Fitting a minibinder to bacterial 3-ketoacyl-ACP reductase

A site built from helices, strands and loops asks for several kinds of chemistry at once. Nonpolar side chains need covering, charges need suitable neighbours, and any polar group taken out of water needs a new partner. That is the problem posed by this site on bacterial 3-ketoacyl-ACP reductase, an enzyme of fatty acid synthesis.

The target sequence is: MNINLKGPYFLSQALANWMIEQKKQGAAGPYRIVNTGSMSADTSSPARGEYCVSKAGVGMMTMLYADRLAEHGIGVFEIRPGIIKTDMTKVVTAKYDKLIADGLTPIKRWGMPEDIGLAVGAIAEGRLDFCTGQVLNVDGGFHLRRL

The starting minibinder, 65 residues long, is: MVEERRLPEGVPYIPALLPGGEVVAVVVTDPDEDDPEKRRRLRAIREATARRLRRLVRRLEEEAQ

The predicted pose of the binder on its target:
Amino acid sequence: MNINLKGPYFLSQALANWMIEQKKQGAAGPYRIVNTGSMSADTSSPARGEYCVSKAGVGMMTMLYADRLAEHGIGVFEIRPGIIKTDMTKVVTAKYDKLIADGLTPIKRWGMPEDIGLAVGAIAEGRLDFCTGQVLNVDGGFHLRRL
Amino acid sequence: MVEERRLPEGVPYIPALLPGGEVVAVVVTDPDEDDPEKRRRLRAIREATARRLRRLVRRLEEEAQ
């Protein structure tokens, strides 16, 4: 059994049911669900095959729930973080510093956790409600196929 | 205050309840991820998300005054 697919499915279902119940009790709407995905949903990485398949399943769940929950006033979105700076060894940091400077990403800087927070914030404010089901690559353009 | 919470089924979520309207923003994570670097990345993202949502709530509260 692929736990990575089963886990996100039940989590989204439980959240959706909870939101519908809150609206029955008079809570205001609209509501929004934000799933965390990965570039691996669109990009093959041989060393991480099981992870890629699992994250492709998250992408399908985003679409299915966005379609299903629209009638309830619930938007469903997916964020795909790129290369995000965290606590890393000096060796790993230096490696990516050079790769980014050499053009690994169109925007030549590390992504920061705050870049993800900003994207989630825009969704939370309702700025993207008509974009339900969309996938946001928050990655400085890393996902783009370039020559 | 925006803090990670759990539904009765044990599902984690991060609520954002705004003045004048209700907005719930949830970061869905992989609870069984074994890669320590991946878990650290997801935790950092959750923390930054919570900070952004707290600032949003605070700003909207100030605007309602």

Every structure here, and every verdict on binding, is computed rather than measured. Each mutant adds one edit to the incumbent, the best design so far, and is compared with it. Edits always refer to the binder.

Problem: Does A25T, in the binder's third strand, weaken or strengthen its grip on the target?

Solution: It weakens the predicted grip. Binder A25 only grazes target R32, and with threonine the complex has no reliable modelled arrangement. The branched, polar side chain may need more room than is available. The starting design remains the incumbent.

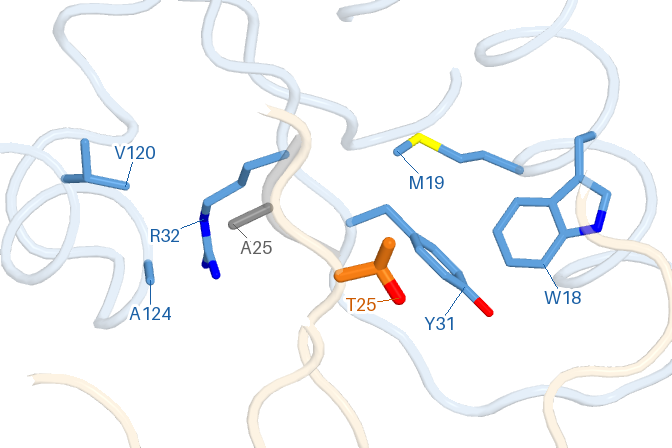
A25T, with the old side chain in gray, the new one in orange, and target residues including W18, M19, Y31 and R32 in blue. Here and below, any dashes link polar atoms that lie close in one sampled model; the text counts only contacts that most of the models share.

Problem: Should A25E be a priority when choosing which binders to make?

Solution: No, predicted binding falls. Again, a design with a faint contact to target R32 gives way to one that cannot be placed with confidence. Glutamate's length and charge are both plausible causes. Alanine stays.

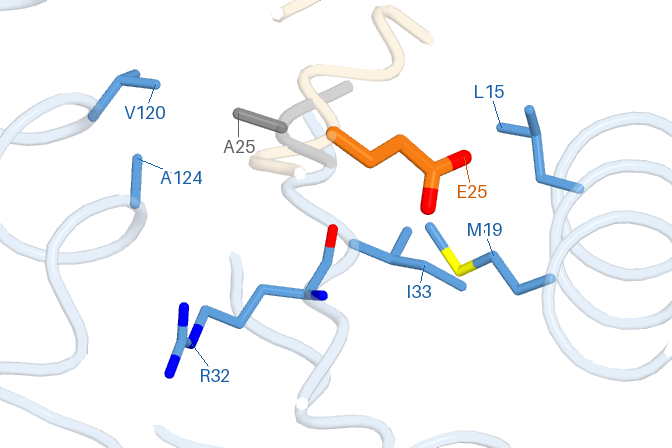
A25E laid onto the earlier design's pose, with target L15, M19, R32 and I33.

Problem: In which direction does E22S, earlier in the third strand, push binding?

Solution: Upward, in the prediction. Binder E22 merely brushes target A28, G29 and P30, whereas serine settles against that proline. Farther along, binder T29 gains a backbone hydrogen bond with target T36. The short, neutral side chain may let the two strands lie together more closely. E22S is carried forward in the new incumbent.

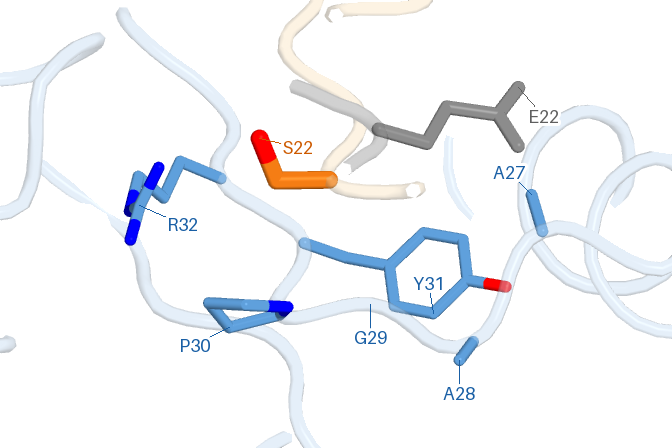
E22S beside the target stretch from A27 to R32.

Problem: Tighter or looser binding after V11I, in the second strand?

Solution: Neither, really, as computed. Valine and isoleucine both rest on target L11, so the extra carbon seems to add little to an existing nonpolar contact. Binder R41 picks up target M39, but the incumbent keeps its place.

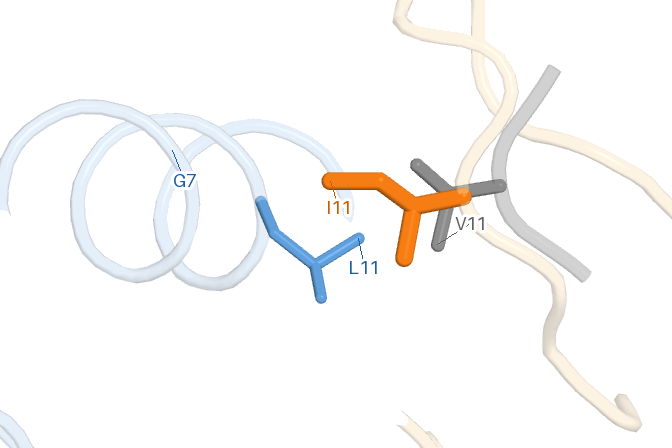
V11I with target G7 and L11.

Problem: If V28N were made in the third strand, would binding suffer?

Solution: Yes, it is expected to suffer. Either side chain only skims target T36, but elsewhere binder S22 leaves target P30, binder V23 loses its backbone hydrogen bond to that proline, and binder V26 leaves target V34. Valine favors an extended backbone more than asparagine does, so the edit may loosen the whole strand. Valine is retained.

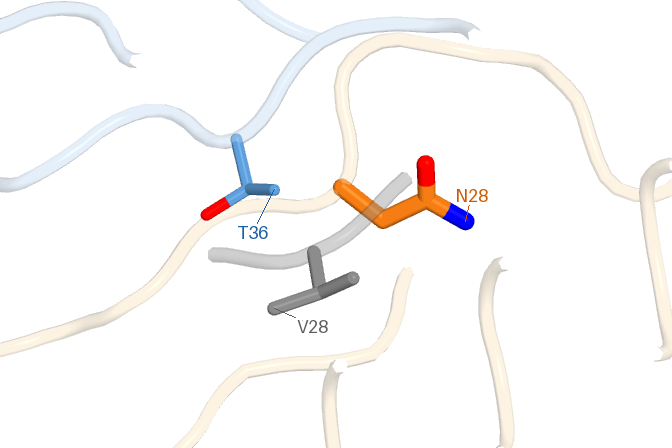
V28N with target T36.

Problem: With serine now at binder position 22, does A25E make the binder attach better than before?

Solution: No, it is predicted to attach far less well. In this incumbent, A25 sits against target L15 and makes backbone hydrogen bonds with target R32 and V34. Glutamate keeps the V34 bond and finds a hydrogen bond to target T36, but the binder shifts. Its residues 22 to 24 lose contacts with target P30 and R32, while its L18 gains target A124. Making room for glutamate appears to peel away one end of the strand, and the edit is dropped.

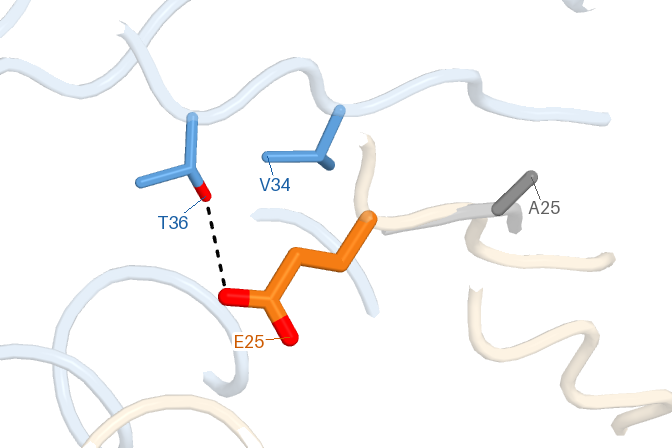
A25E with target V34 and T36, the old binder laid onto the new pose.

Problem: Does Y13R, in the second strand, weaken or strengthen the grip?

Solution: It greatly weakens the modelled grip. Binder Y13 lies against target L15, and the arginine mutant finds no dependable position on the target. A broad ring probably covers this leucine better than a flexible, charged chain can. Tyrosine stays.

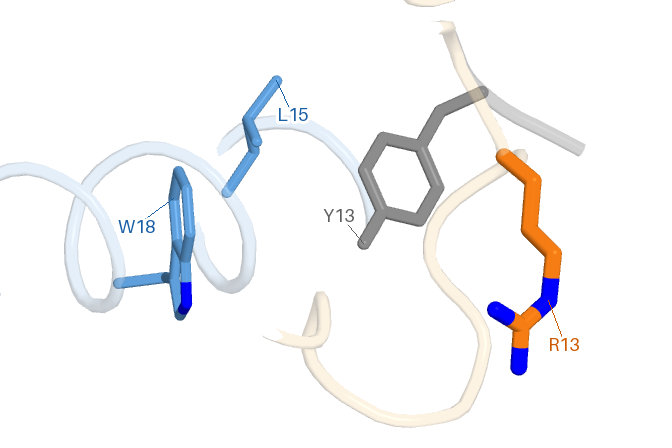
Y13R with target L15 and W18.

Problem: Does A25N deserve priority among the binders to make?

Solution: No, computed binding falls steeply. Alanine offers a contact with target L15 and backbone pairing with target R32 and V34, while asparagine yields no trustworthy complex and is set aside. Since neutral threonine and asparagine lose out along with glutamate, size or polarity is a likelier explanation than charge alone.

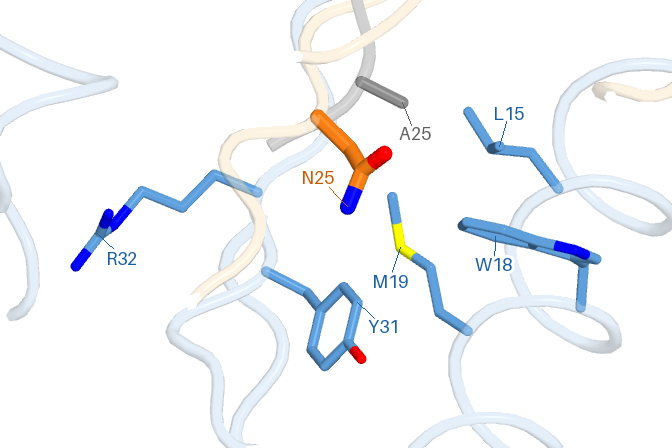
A25N with target L15, W18, M19, Y31 and R32.

Problem: Which way does L7S, in the first strand, move binding?

Solution: Upward, according to the prediction. Leucine touches target L11 and A14, and serine keeps only L11. Other binder residues gain, however: V11 meets target G7, Y13 meets target L11, and T29 meets target P8. Trimming one side chain may let the surrounding sheet sit closer to the target helix. L7S joins E22S in the incumbent.

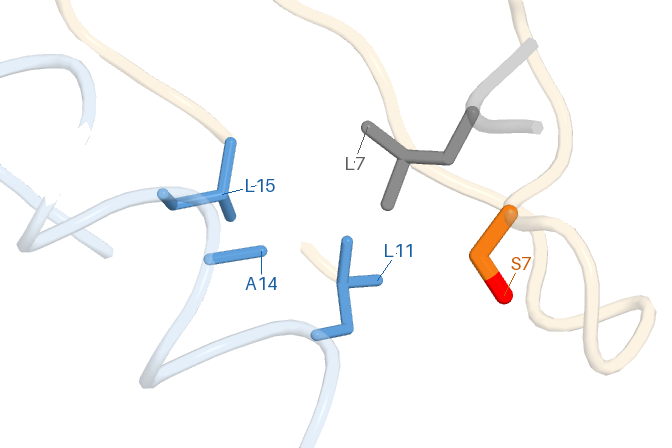
L7S with target L11, A14 and L15.

Problem: Is binding tighter or looser after P15L, in the second strand?

Solution: Tighter, as modelled. Proline has no consistent partner on the target, while leucine reaches target W18. Leucine suits that large aromatic face, and it also restores the backbone NH that proline lacks, so both packing and strand geometry could contribute. The incumbent now carries P15L too.

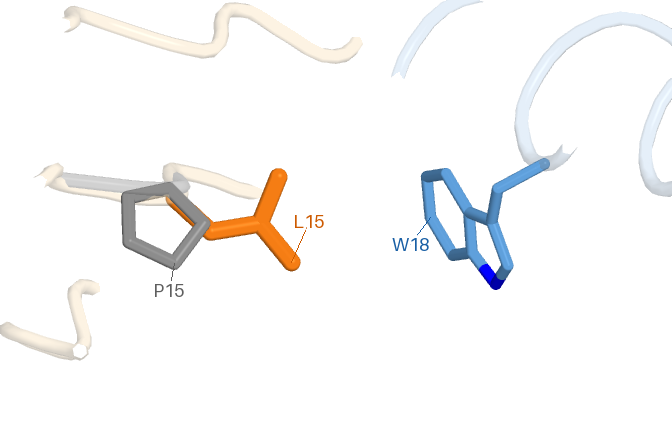
P15L with target W18.

Problem: Would binding suffer if K38S were made in the binder's helix?

Solution: No, it is expected to hold steady. Lysine sits near the likewise positive target R48, whereas serine just grazes target Y51. A similar close approach between binder R59 and target R127 also disappears. These repulsions may cost little, perhaps because water screens them. The incumbent is unchanged.

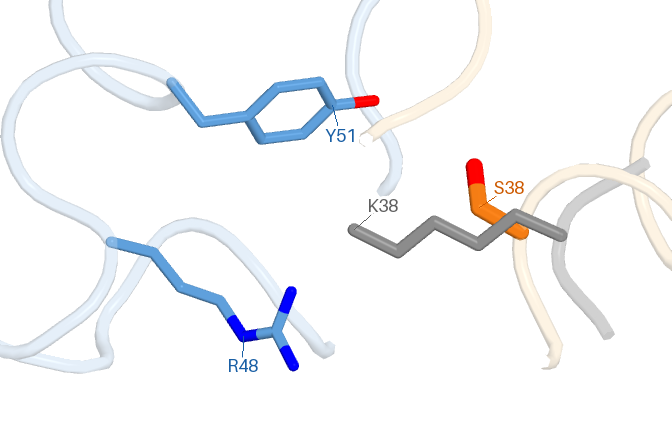
K38S with target R48 and Y51.

Problem: After D30I, in the loop following the third strand, does the binder attach better?

Solution: No, it attaches less well in the prediction. Aspartate lies against target G37 and Y51, while isoleucine scarcely reaches target N4. Binder V27 and T29 gain hydrogen bonds to target T36, but binder V26, V28 and P31 lose their packing on target V120, T36 and S54, respectively. A branched, nonpolar residue may suit this loop poorly. Aspartate is kept.

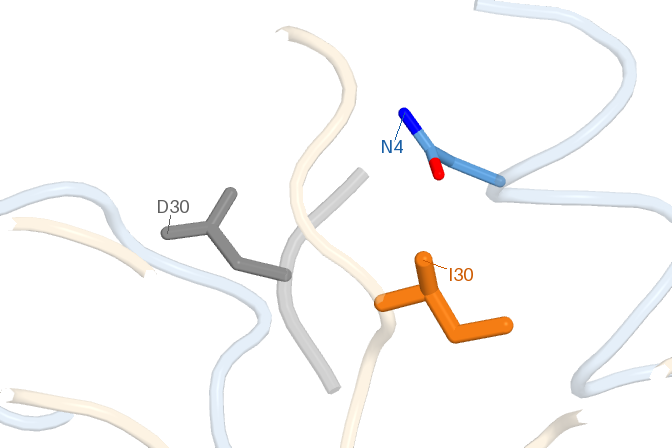
D30I with target N4, the old binder laid onto the new pose.

Problem: Is the grip weakened or strengthened by R52F, in the binder's helix?

Solution: The predicted grip is much weaker. Phenylalanine keeps arginine's contacts with target G117 and L118 and adds target G121. Binder A44 trades target P113 for T86, binder I45 gains target I84, and binder V26 loses target V120. The rigid ring may disturb how the helix sits, though the contacts do not explain so large a drop. Arginine stays.

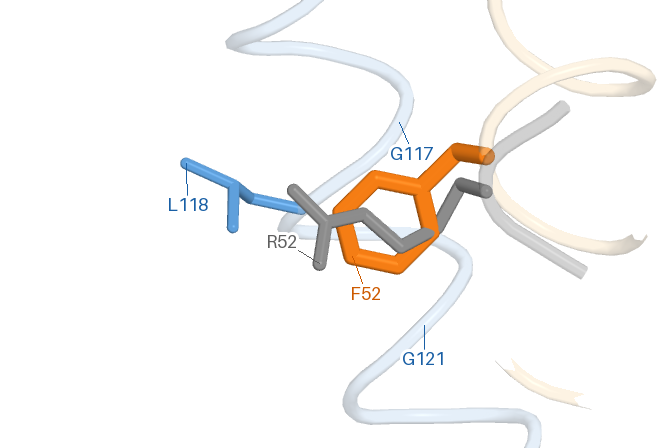
R52F with target G117, L118 and G121.

Problem: Should V23M, in the third strand, be prioritized?

Solution: No, modelled binding falls. Methionine preserves valine's packing on target W18 and Y31 and its backbone bonds with target P30 and R32, and it also reaches target M19. At the strand's other end, though, binder V28 and T29 lose contacts with target T36, and binder D30 leaves target G37. The longer side chain may gain locally at the expense of the strand's overall fit. The incumbent stands.

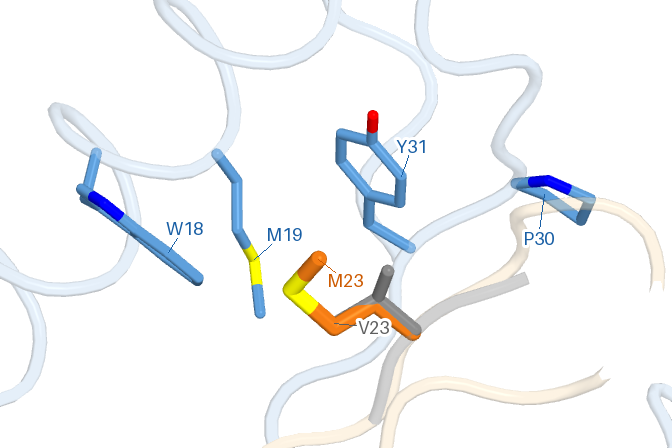
V23M with target W18, M19, P30 and Y31.

Problem: In which direction does the loop edit D30N push binding?

Solution: Nowhere; predicted binding stays about level. Aspartate's packing on target G37 and Y51 gives way to glancing contacts with target N4, G37 and S38. Elsewhere the changes are mixed: binder V11 and V27 gain target P8, for example, while binder L15 loses target W18. Set beside D30I, this suggests that aspartate's shape and polarity matter more than its charge. The edit is not carried forward.

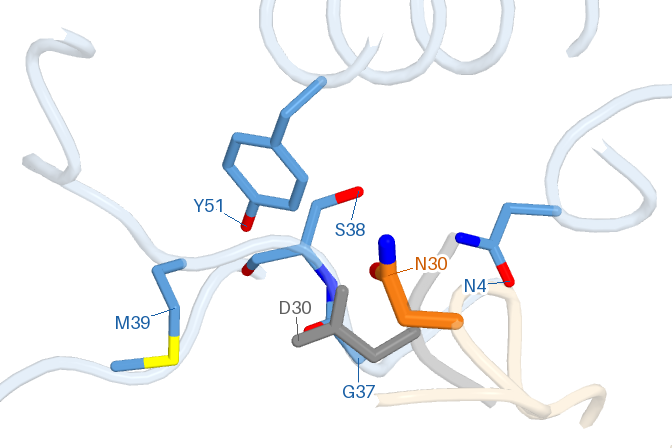
D30N with target N4, G37, S38, M39 and Y51.

Problem: Tighter or looser binding after V23W?

Solution: Looser, as computed. Tryptophan still touches target W18 and Y31 and bonds with the backbone of target R32, but the bond to target P30 is gone. Binder L18, P31 and D32 also lose packing contacts. As with methionine, extra bulk seems to unsettle distant parts of the interface. Valine remains.

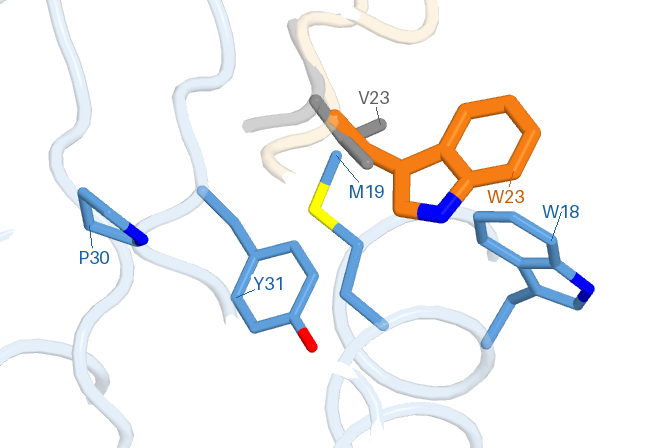
V23W with target W18, M19, P30 and Y31.

Problem: If V27I were made in the third strand, would binding suffer?

Solution: No, it is predicted to hold steady. Isoleucine retains valine's backbone bonds with target V34 and T36 and its packing on target L11 and N35. It adds target P8, S12 and L15, while binder P31 loses target S54. There appears to be room for the extra carbon but no net benefit, so the incumbent stays.

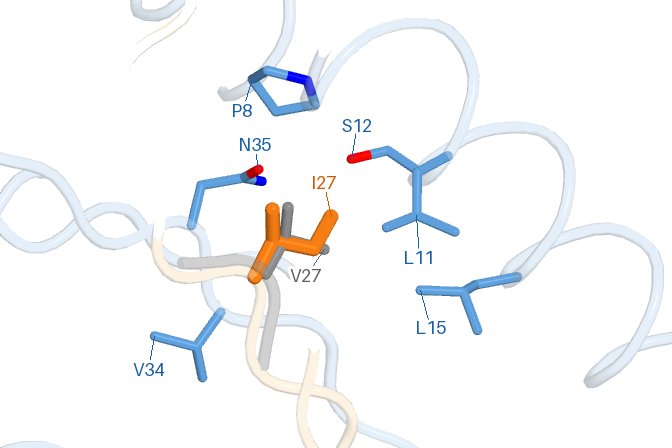
V27I with target P8, L11, S12, L15, V34 and N35.

The best design of the series combines L7S, P15L and E22S. It ranks far above the start in predicted binding, and its interface is modelled with confidence.

Its sequence is: MVEERRSPEGVPYILALLPGGSVVAVVVTDPDEDDPEKRRRLRAIREATARRLRRLVRRLEEEAQ

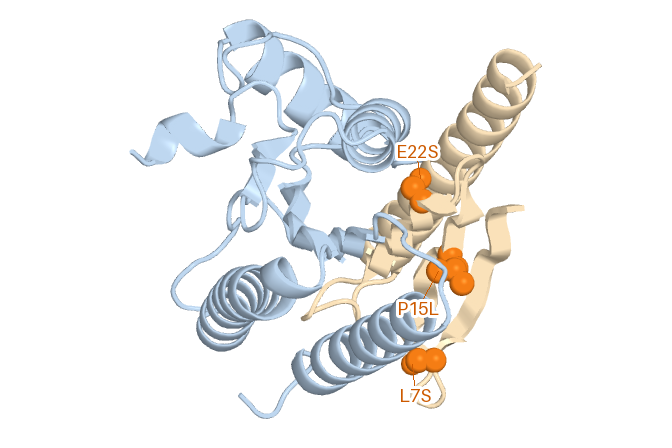
The whole final complex, with the target in pale blue, the binder in pale orange, and the side chains changed by L7S, P15L and E22S as orange spheres.

What does this target want from a binder? The predictions favor a strand, binder residues 23 to 29, that pairs backbone to backbone with target P30 through T36. Its side chains do best when compact: alanine at binder position 25, valine at 23 and 28, and valine or isoleucine at 27. At the flanks, serine is preferred to glutamate at 22, and aspartate or asparagine to isoleucine at 30.

They also favor nonpolar cover for target L11, L15 and W18. The binder supplies it with valine or isoleucine at 11, tyrosine at 13 and leucine at 15, alongside a small serine at 7. In the binder's helix, A44, I45, A48, T49 and L53 cover the patch around target P113, I116 and V120, while binder R51 and R59 form salt bridges with target E114 and E125, though no mutant tests those roles.

The changes to avoid, by these predictions, are larger polar residues at binder position 25, extra bulk at 23, asparagine at 28, arginine at 13, and phenylalanine in place of arginine at 52. A side chain that touches more of the target is not necessarily favored, so each edit is best judged by how the whole binder sits afterward.